Side-chain changes in a minibinder against ferredoxin-thioredoxin reductase subunit B

A surface that mixes hydrophobic and charged side chains poses a double problem, since a binder must cover nonpolar groups while accommodating neighbours that are costly to remove from water. The site studied here, on ferredoxin-thioredoxin reductase subunit B from Nitrososphaerota, was of this kind: its helices presented leucine, isoleucine, histidine and tyrosine alongside lysine, arginine and glutamate. All structures and outcomes below were computed by a predictive model, and none was measured in an experiment.

The target sequence, possibly a single domain of the protein, was: MKLEKPFNPDLLYNHIVHYYIDKKGYDKETANEIAQKIITKESQRRICKDKKCRHMSHEHVKNQGTCFVLHCPCTKFVI

The starting minibinder, of 91 residues, was: SNLAEVLREAIDEVESPVIRRRARRALRRARREAGGGDGRGMSASNIRDILELLAQTPKALDYFDRLEPYMTVFQLGVLLAVRQDVEDALQ

Structure prediction before any mutation:
């Protein structure tokens, strides 16, 4: 089983901007605004909502289970 | 599993025969143009075409969640953009 690819917001941001400019015909300012919105939302979606955790999904066993962060009591990624 | 297999499985679940058939054609084209393989070589344009077809189905967001782990960074950027279009349409 392949490990899930880490979420890389800076790299994804640049690719999303490029997509909107080249494929959707948006100007640079609009493409940046949309890409920022998308990356902010997707970053927030990947933060564990357990109040004792708040670590990223990739810091959990199979993105779903026990948090790997030292001393974190979280046993399950909470959406 | 790999991207090509997960796409085929998702497309097979599509209830609409018209959308399913179109998505199967789009996947065959994407694989052919990439020279076969596990799907990571499929172009952003070909990925967009498949995702926009899936976006017309009620399970679109579920399919996108299942596909994300198998995508390259470039493919994921396209997926996130199409996902945003679906989410905006729901508001």
């Amino acid at each position: 089983m392949k490990l899930e690819k880490p979420f890389n917001p800076d790299l994804l941001y640049n690719h999303i901007v490029h997509y909107y400019i080249d494929k959707k015909g948006y100007d640079k300012e609009t493409a940046n605004e949309i890409a920022q919105k998308i990356i902010t939302k997707e970053s927030q979606r990947r933060i564990c909502k357990d109040k004792k955790c708040r670590h990223m999904s990739h810091e959990h066993v199979k993105n779903q289970g026990t948090c790997f962060v030292l001393h974190c009591p979280c046993t399950k990624f909470v959406i | 599993s790999n991207l090509a297999e997960v796409l085929r499985e998702a497309i097979d679940e599509v209830e609409s025969p018209v959308i399913r058939r179109r998505a199967r054609r789009a996947l065959r084209r994407a694989r052919r143009e990439a020279g076969g393989g596990d799907g990571r070589g499929m172009s952003a344009s070909n990925i967009r075409d498949i995702l926009e077809l899936l976006a017309q189905t009620p399970k679109a967001l579920d399919y996108f969640d299942r596909l994300e782990p198998y995508m390259t960074v470039f493919q994921l950027g396209v997926l996130l953009a199409v996902r945003q279009d679906v989410e905006d349409a729901l508001q």

The binder initially engaged the target mainly through its fifth helix. Binder V73, F74 and L76 covered the patch formed by target L11, L12 and H15, binder L80 and Q84 met target I38, and binder V78 and A81 lay against target Y19. Around them, binder carboxylates paired with target lysines and arginines. Each variant was made from the best design so far and compared with it, and mutations always refer to the binder.

P69I replaced a proline in the fourth helix that only grazed target K5. Predicted affinity decreased, and the proline was kept. The variant could not be placed reliably on the target. So marginal a contact hardly explained the loss, although proline may have helped to shape the backbone leading towards the fifth helix.

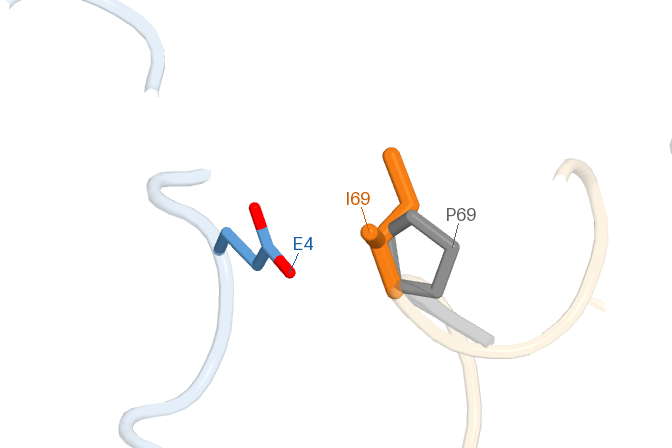
P69I near target E4, overlaid on the earlier pose, with the old side chain in gray, the new one in orange and the target in blue. In every panel, a dashed line is a polar contact in that particular model; a bond that most other predictions lack is treated as absent in the text.

F74A removed an aromatic ring that had rested against target H15. The result was a large increase in predicted affinity, and this variant became the best design so far. The alanine made only slight contact with H15, which suggested that the ring had been too bulky for this spot and had hindered the seating of the helix.

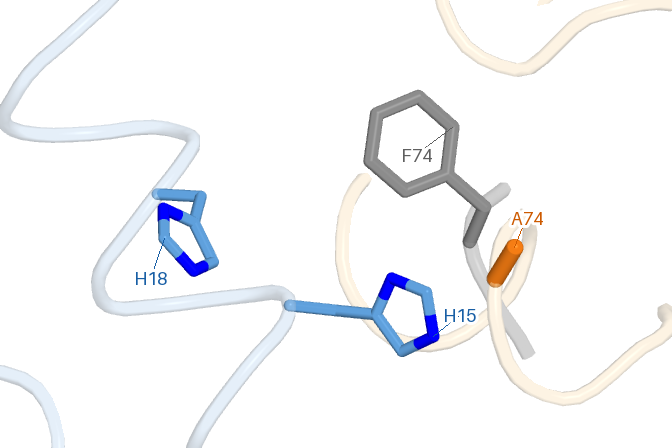
F74A beside target H15 and H18.

V73L/A74R/L80K altered the valine lying on target L11, L12 and H15, the new alanine beside H15, and the leucine contacting target L12, I16, I38 and E42. Predicted affinity fell steeply, and the variant, which had no dependable binding mode, was discarded. Renewed bulk at position 74 and a charge among hydrophobic residues at position 80 were both plausible causes, but their effects could not be separated.

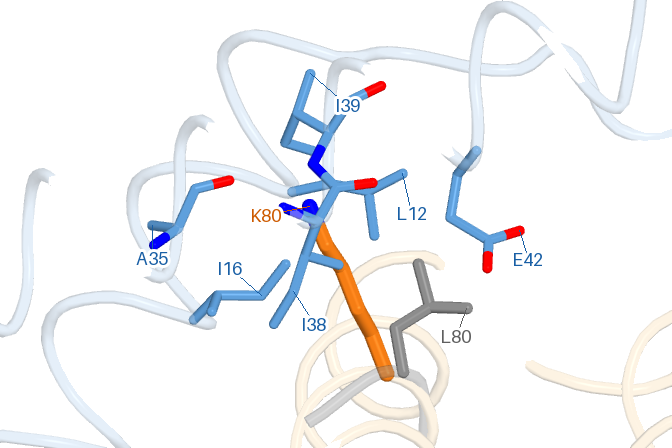
L80K overlaid on the earlier pose, among target L12, I16, I38 and E42.

E68Q neutralised a glutamate that formed salt bridges with target R45 and R46 but also lay near the like charge of target E42. Predicted affinity was essentially unchanged, so E68 stayed. The glutamine hydrogen-bonded to R46, and the lost attraction may have been offset by relief from repulsion.

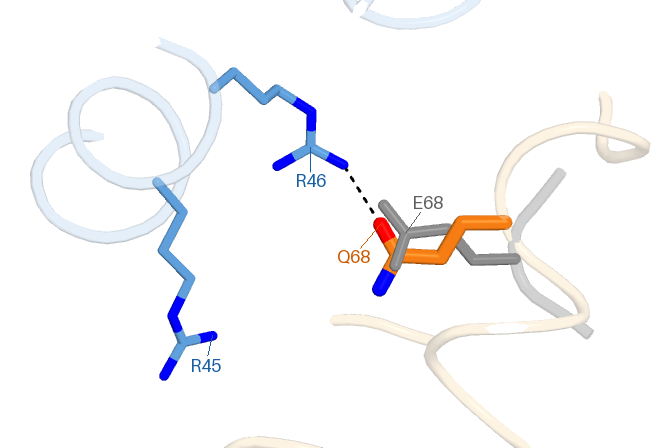
E68Q with target R45 and R46.

V73N put a polar amide in place of the valine that touched target L11, L12 and H15. This made little difference to predicted affinity, and the valine remained. Asparagine still lay against both leucines, although the H15 contact and the salt bridge from binder E68 to target R45 disappeared. The position apparently did not require a hydrophobic side chain.

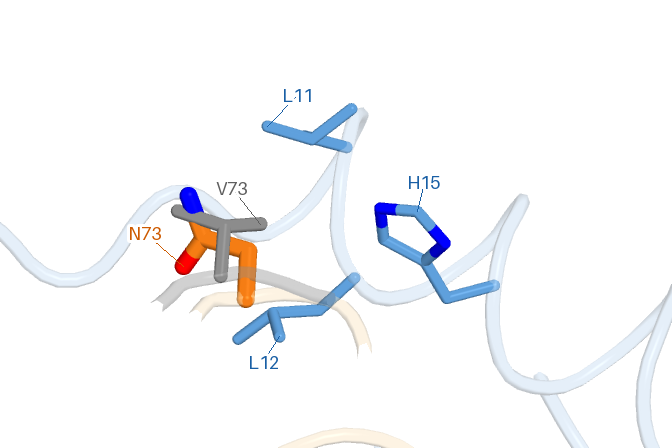
V73N with target L11, L12 and H15.

L80R introduced a long, positively charged side chain where leucine met target L12, I16, I38 and E42. A large decrease in predicted affinity followed, and the mutation was rejected. No trustworthy complex emerged, but the cost of drawing a guanidinium group out of water into largely nonpolar surroundings probably outweighed any attraction to E42.

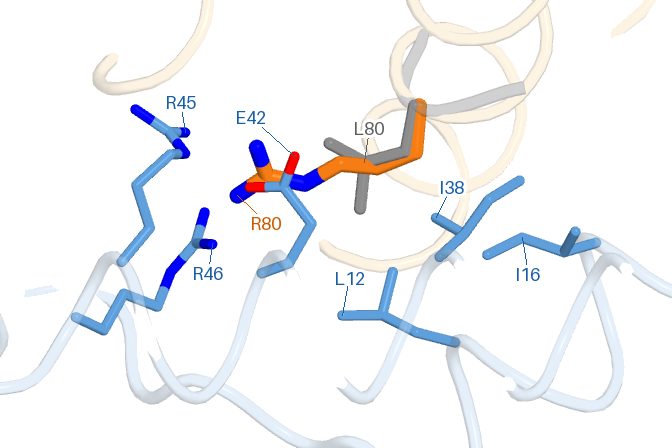
L80R overlaid on the earlier pose, with target L12, I16, I38, E42, R45 and R46.

V73Y placed an aromatic ring at the site where valine contacted target L11, L12 and H15. Predicted affinity held roughly level, and the tyrosine was not adopted. It lay against target K5, N8, L11 and L12 and hydrogen-bonded to the backbone of target P6. That this wider reach brought no benefit suggested a partly exposed edge, with room for varied side chains and competition from water.

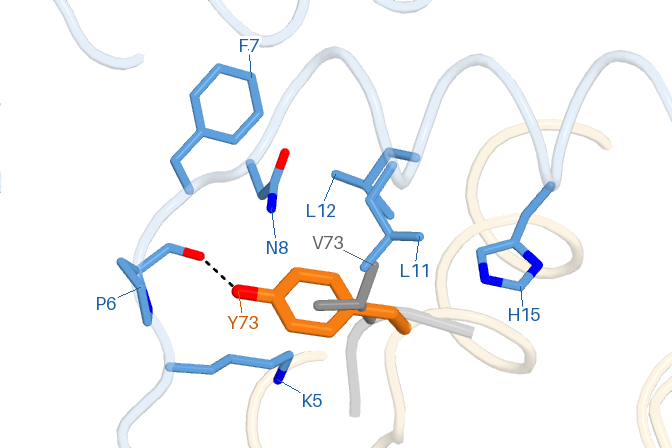
V73Y beside target K5, P6, N8, L11 and L12.

A74H exchanged the alanine that lightly touched target H15 for a histidine. Predicted affinity decreased sharply, so alanine was retained. The new ring both contacted H15 and hydrogen-bonded to it, yet these interactions evidently did not pay for its presence. As with phenylalanine, a ring here seemed to interfere with the fit of the surrounding helix.

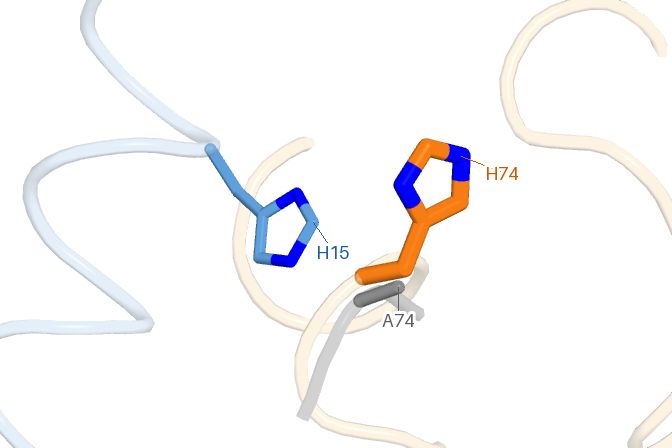
A74H facing target H15.

R48W/M71Y/G77F introduced three aromatic residues. Binder R48 had rested on target Y19 near the like charge of target K23, binder M71 had made a backbone hydrogen bond to target K5, and binder G77 had skimmed target L12 and I16. The combination greatly decreased predicted affinity and was dropped. Its placement on the target was uncertain. A phenyl ring may not have fitted where glycine faced the target helix, though no mutation was tested alone.

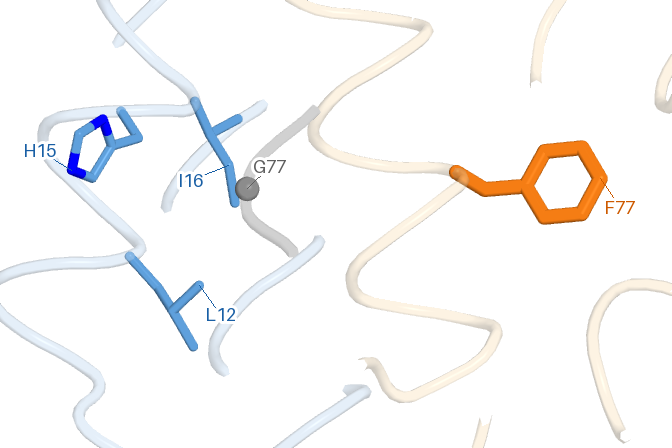
G77F overlaid on the earlier pose, with target L12, H15 and I16.

L80V shortened the leucine that reached target L12, I16, I38 and E42. There was no appreciable change in predicted affinity, and leucine was kept. Valine preserved these contacts except that with L12, while binder E68 lost its salt bridge to target R45 and binder R83 approached the like charge of target R46. A smaller nonpolar residue thus appeared much easier to accommodate than arginine.

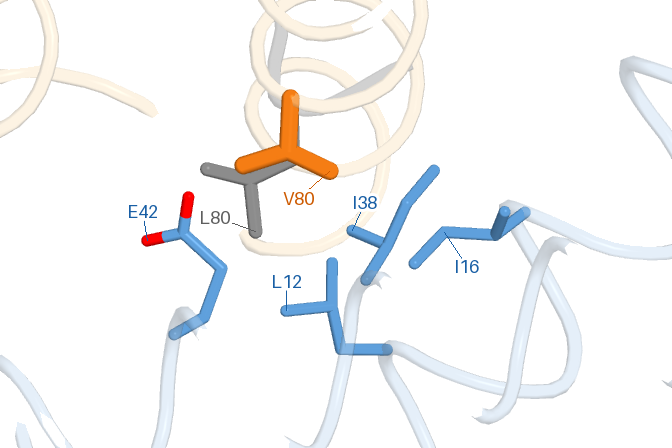
L80V among target L12, I16, I38 and E42.

T72Q changed the loop residue just before the fifth helix, a threonine with a backbone hydrogen bond to target K5. Predicted affinity dropped markedly, and T72 was preserved. The model gave no reliable arrangement for the pair, and the backbone contact did not explain why, since glutamine could in principle make it too. Threonine often caps the start of a helix, and such a role may have been lost.

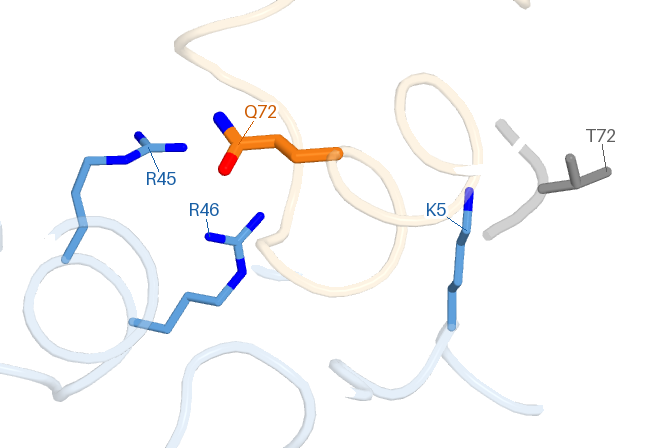
T72Q overlaid on the earlier pose, near target K5, R45 and R46.

V82I slightly enlarged a valine at the fringe of target Y19. Predicted affinity stayed about the same, and the mutation was not carried forward. Isoleucine likewise only brushed the tyrosine, so the added carbon probably buried little further surface.

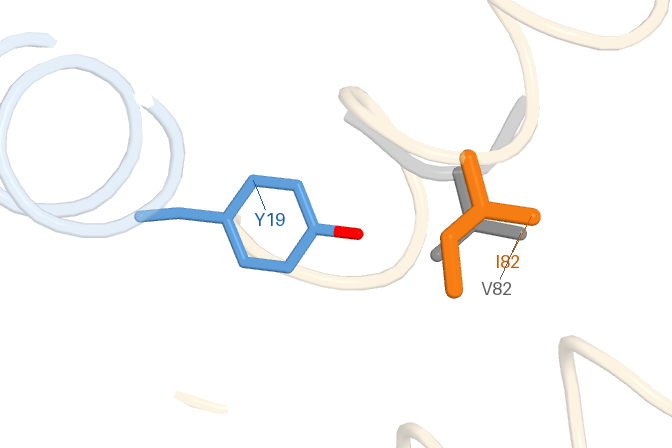
V82I beside target Y19.

Q84H replaced a glutamine that lay on target I38 and hydrogen-bonded to target K41. Predicted affinity increased, and the mutation joined F74A in the best design so far. Histidine kept both interactions. Elsewhere, target R45 exchanged its salt bridge with binder E68 for one with binder E87, which also came near the like charge of target E42. The more rigid ring may have made the same contacts at a lower conformational cost, although the contacts themselves did not settle the cause.

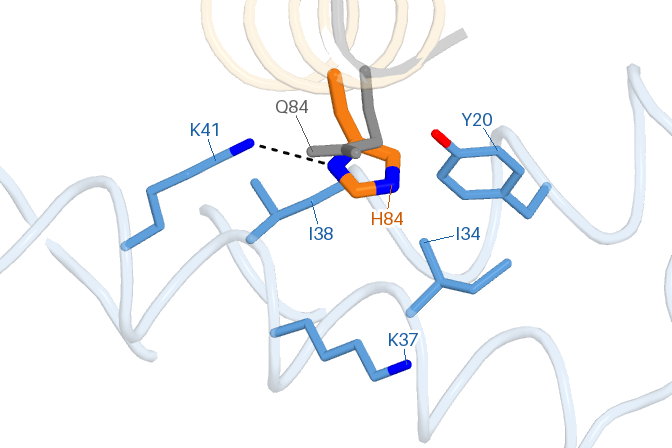
Q84H with target Y20, I34, K37, I38 and K41.

R40V removed a positive charge from a binder loop position that had no persistent contact with the target. It left predicted affinity about where it had been, and arginine was retained. Valine found no stable partner either, consistent with a position outside the interface.

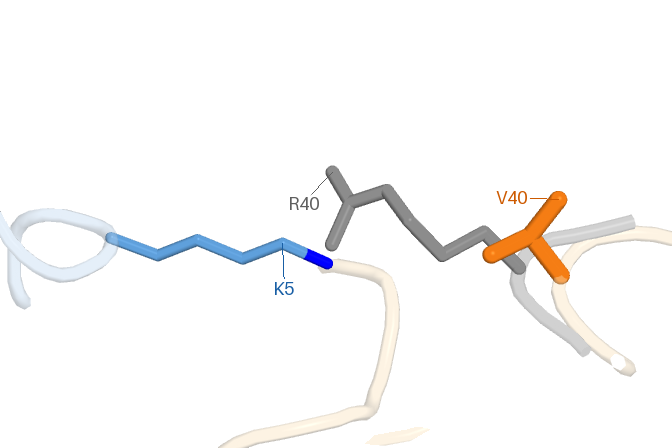
R40V and target K5.

R48A/Y63W/V73D changed an arginine lying against target Y19 and the similarly charged K23, a tyrosine without lasting target contacts, and the valine on target L11, L12 and H15. Together the mutations increased predicted affinity, and all three were carried forward. Binder A48 still touched Y19 and K23, and binder D49 and E52 now formed salt bridges with that lysine, although binder D85 lost its bridge to target K24. Binder D73 stayed against the leucines while pairing with target K5 and hydrogen-bonding to target N8, whereas binder W63 made no consistent contact. Better charge complementarity was a likely explanation, but it could not be assigned to any one mutation.

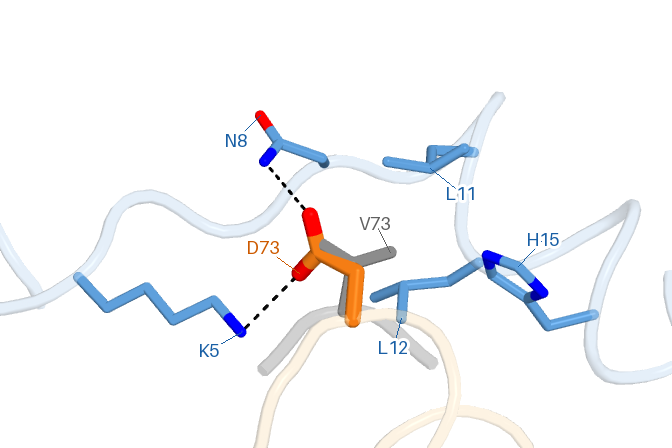
V73D with target K5, N8, L11, L12 and H15.

M42I substituted a branched side chain for a loop methionine that did not regularly touch the target. Predicted affinity scarcely moved, and methionine stayed. The isoleucine was equally uninvolved, which presumably accounted for the lack of effect.

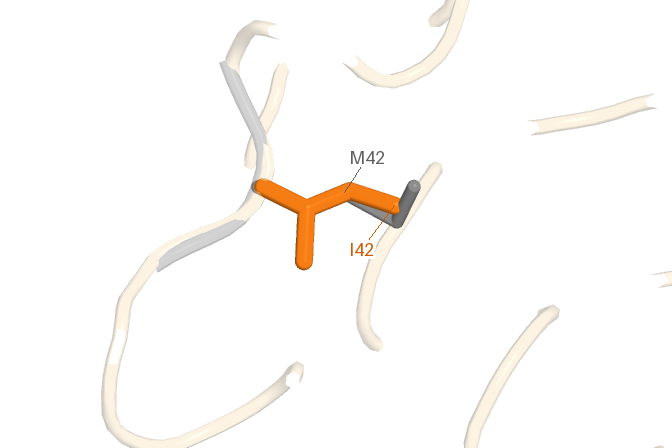
M42I, with no target residue close enough to be drawn.

A81F/R83Q/H84I altered the later part of the fifth helix. Binder A81 had sat against target Y19 and Y20, with a backbone hydrogen bond to the latter. Binder R83 had paired with target E42 near target R45, and binder H84 had engaged target I38 and K41. Predicted affinity suffered a large decrease, and the variant, whose position on the target was unresolved, was set aside. Crowding by phenylalanine, loss of the salt bridge and loss of the histidine's hydrogen bond could each have contributed.

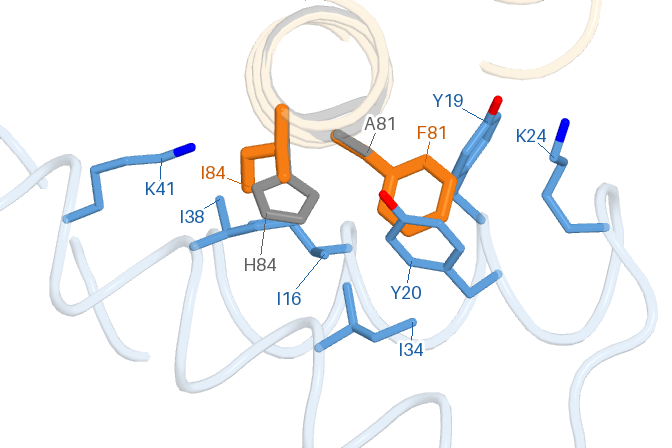
A81F and H84I overlaid on the earlier pose, near target Y19, Y20, I38 and K41.

L80R was then made in the updated design, where the leucine lay mainly against target E42. Predicted affinity decreased, though less severely than before, and leucine was again kept. This time the complex could be modelled, with the arginine forming a salt bridge to E42 but lying close to target R45 and R46. Binder E68 lost its bridge to R46, and binder D73 lost its contacts with target K5 and L11, while binder L76 and R40 moved nearer K5. The new ion pair apparently did not compensate for the repulsion and the disturbed contacts.

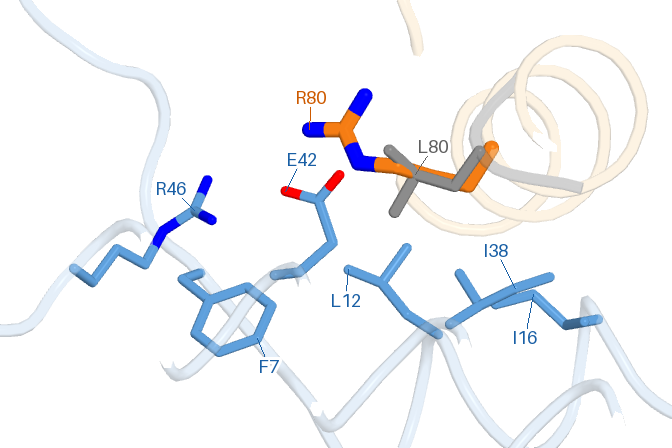
L80R among target F7, L12, I16, I38, E42 and R46.

A81L enlarged the alanine nestled against target Y19 and Y20. Predicted affinity was little altered, and alanine remained. Leucine touched both tyrosines and reached target I16, but the backbone hydrogen bond to Y20 was absent. Binder D49 also lost its salt bridge to target K23, and binder E52 its hydrogen bond to Y19 and its packing against K23. Added nonpolar contact may have roughly balanced these losses.

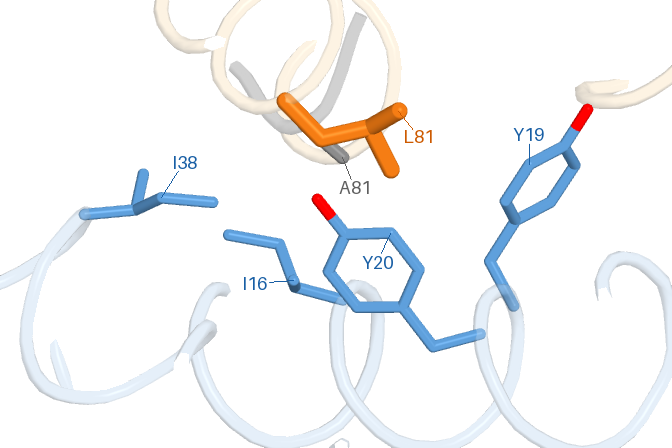
A81L with target I16, Y19, Y20 and I38.

The best design overall carried R48A/Y63W/V73D/F74A/Q84H. Its predicted affinity was far higher than that of the starting design, and its interface was modelled with confidence.

Its sequence was: SNLAEVLREAIDEVESPVIRRRARRALRRARREAGGGDGRGMSASNIADILELLAQTPKALDWFDRLEPYMTDAQLGVLLAVRHDVEDALQ

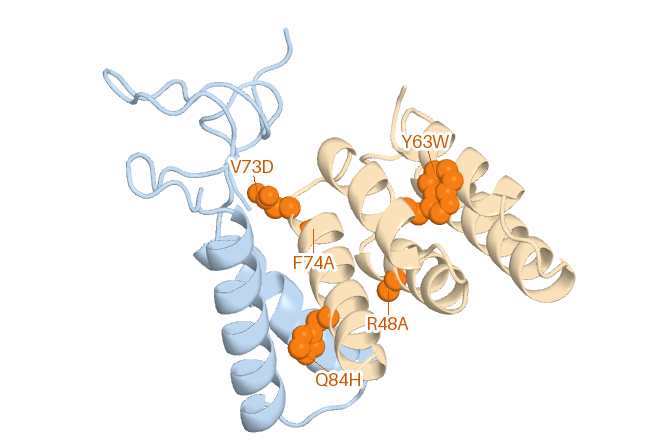
The whole final complex, with the target in pale blue, the binder in pale orange and the side chains that differ from the start as orange spheres.

Taken together, the predictions favoured a closely fitting helix with small or aliphatic side chains at its centre. The clearest preference was for alanine at binder position 74, opposite target H15. Binder L76 covered target L12, and binder V78, A81 and V82 gathered around target Y19, with A81 also meeting target Y20. Position 80 suited leucine or valine, position 81 accepted alanine or leucine, and position 84 did better with histidine than glutamine against target I38 and K41.

Around this centre, the predictions favoured mostly acidic groups facing the target's basic rim. Binder D49 and E52 paired with target K23, binder E68 with target R46, binder D73 with target K5, and binder E87 with target K41 and R45, while binder R83 answered target E42. Not every charge appeared essential, since position 68 tolerated glutamine and position 73 several neutral residues, and the benefit of D73 and A48 was seen only in combination with W63.

The changes to avoid, on the same computed evidence, were a ring at binder position 74, arginine at position 80 even with a salt bridge available, and the substitutions tried at P69 and T72 ahead of the main helix. Phenylalanine at positions 77 and 81 was also suspect, although each was examined only alongside other mutations.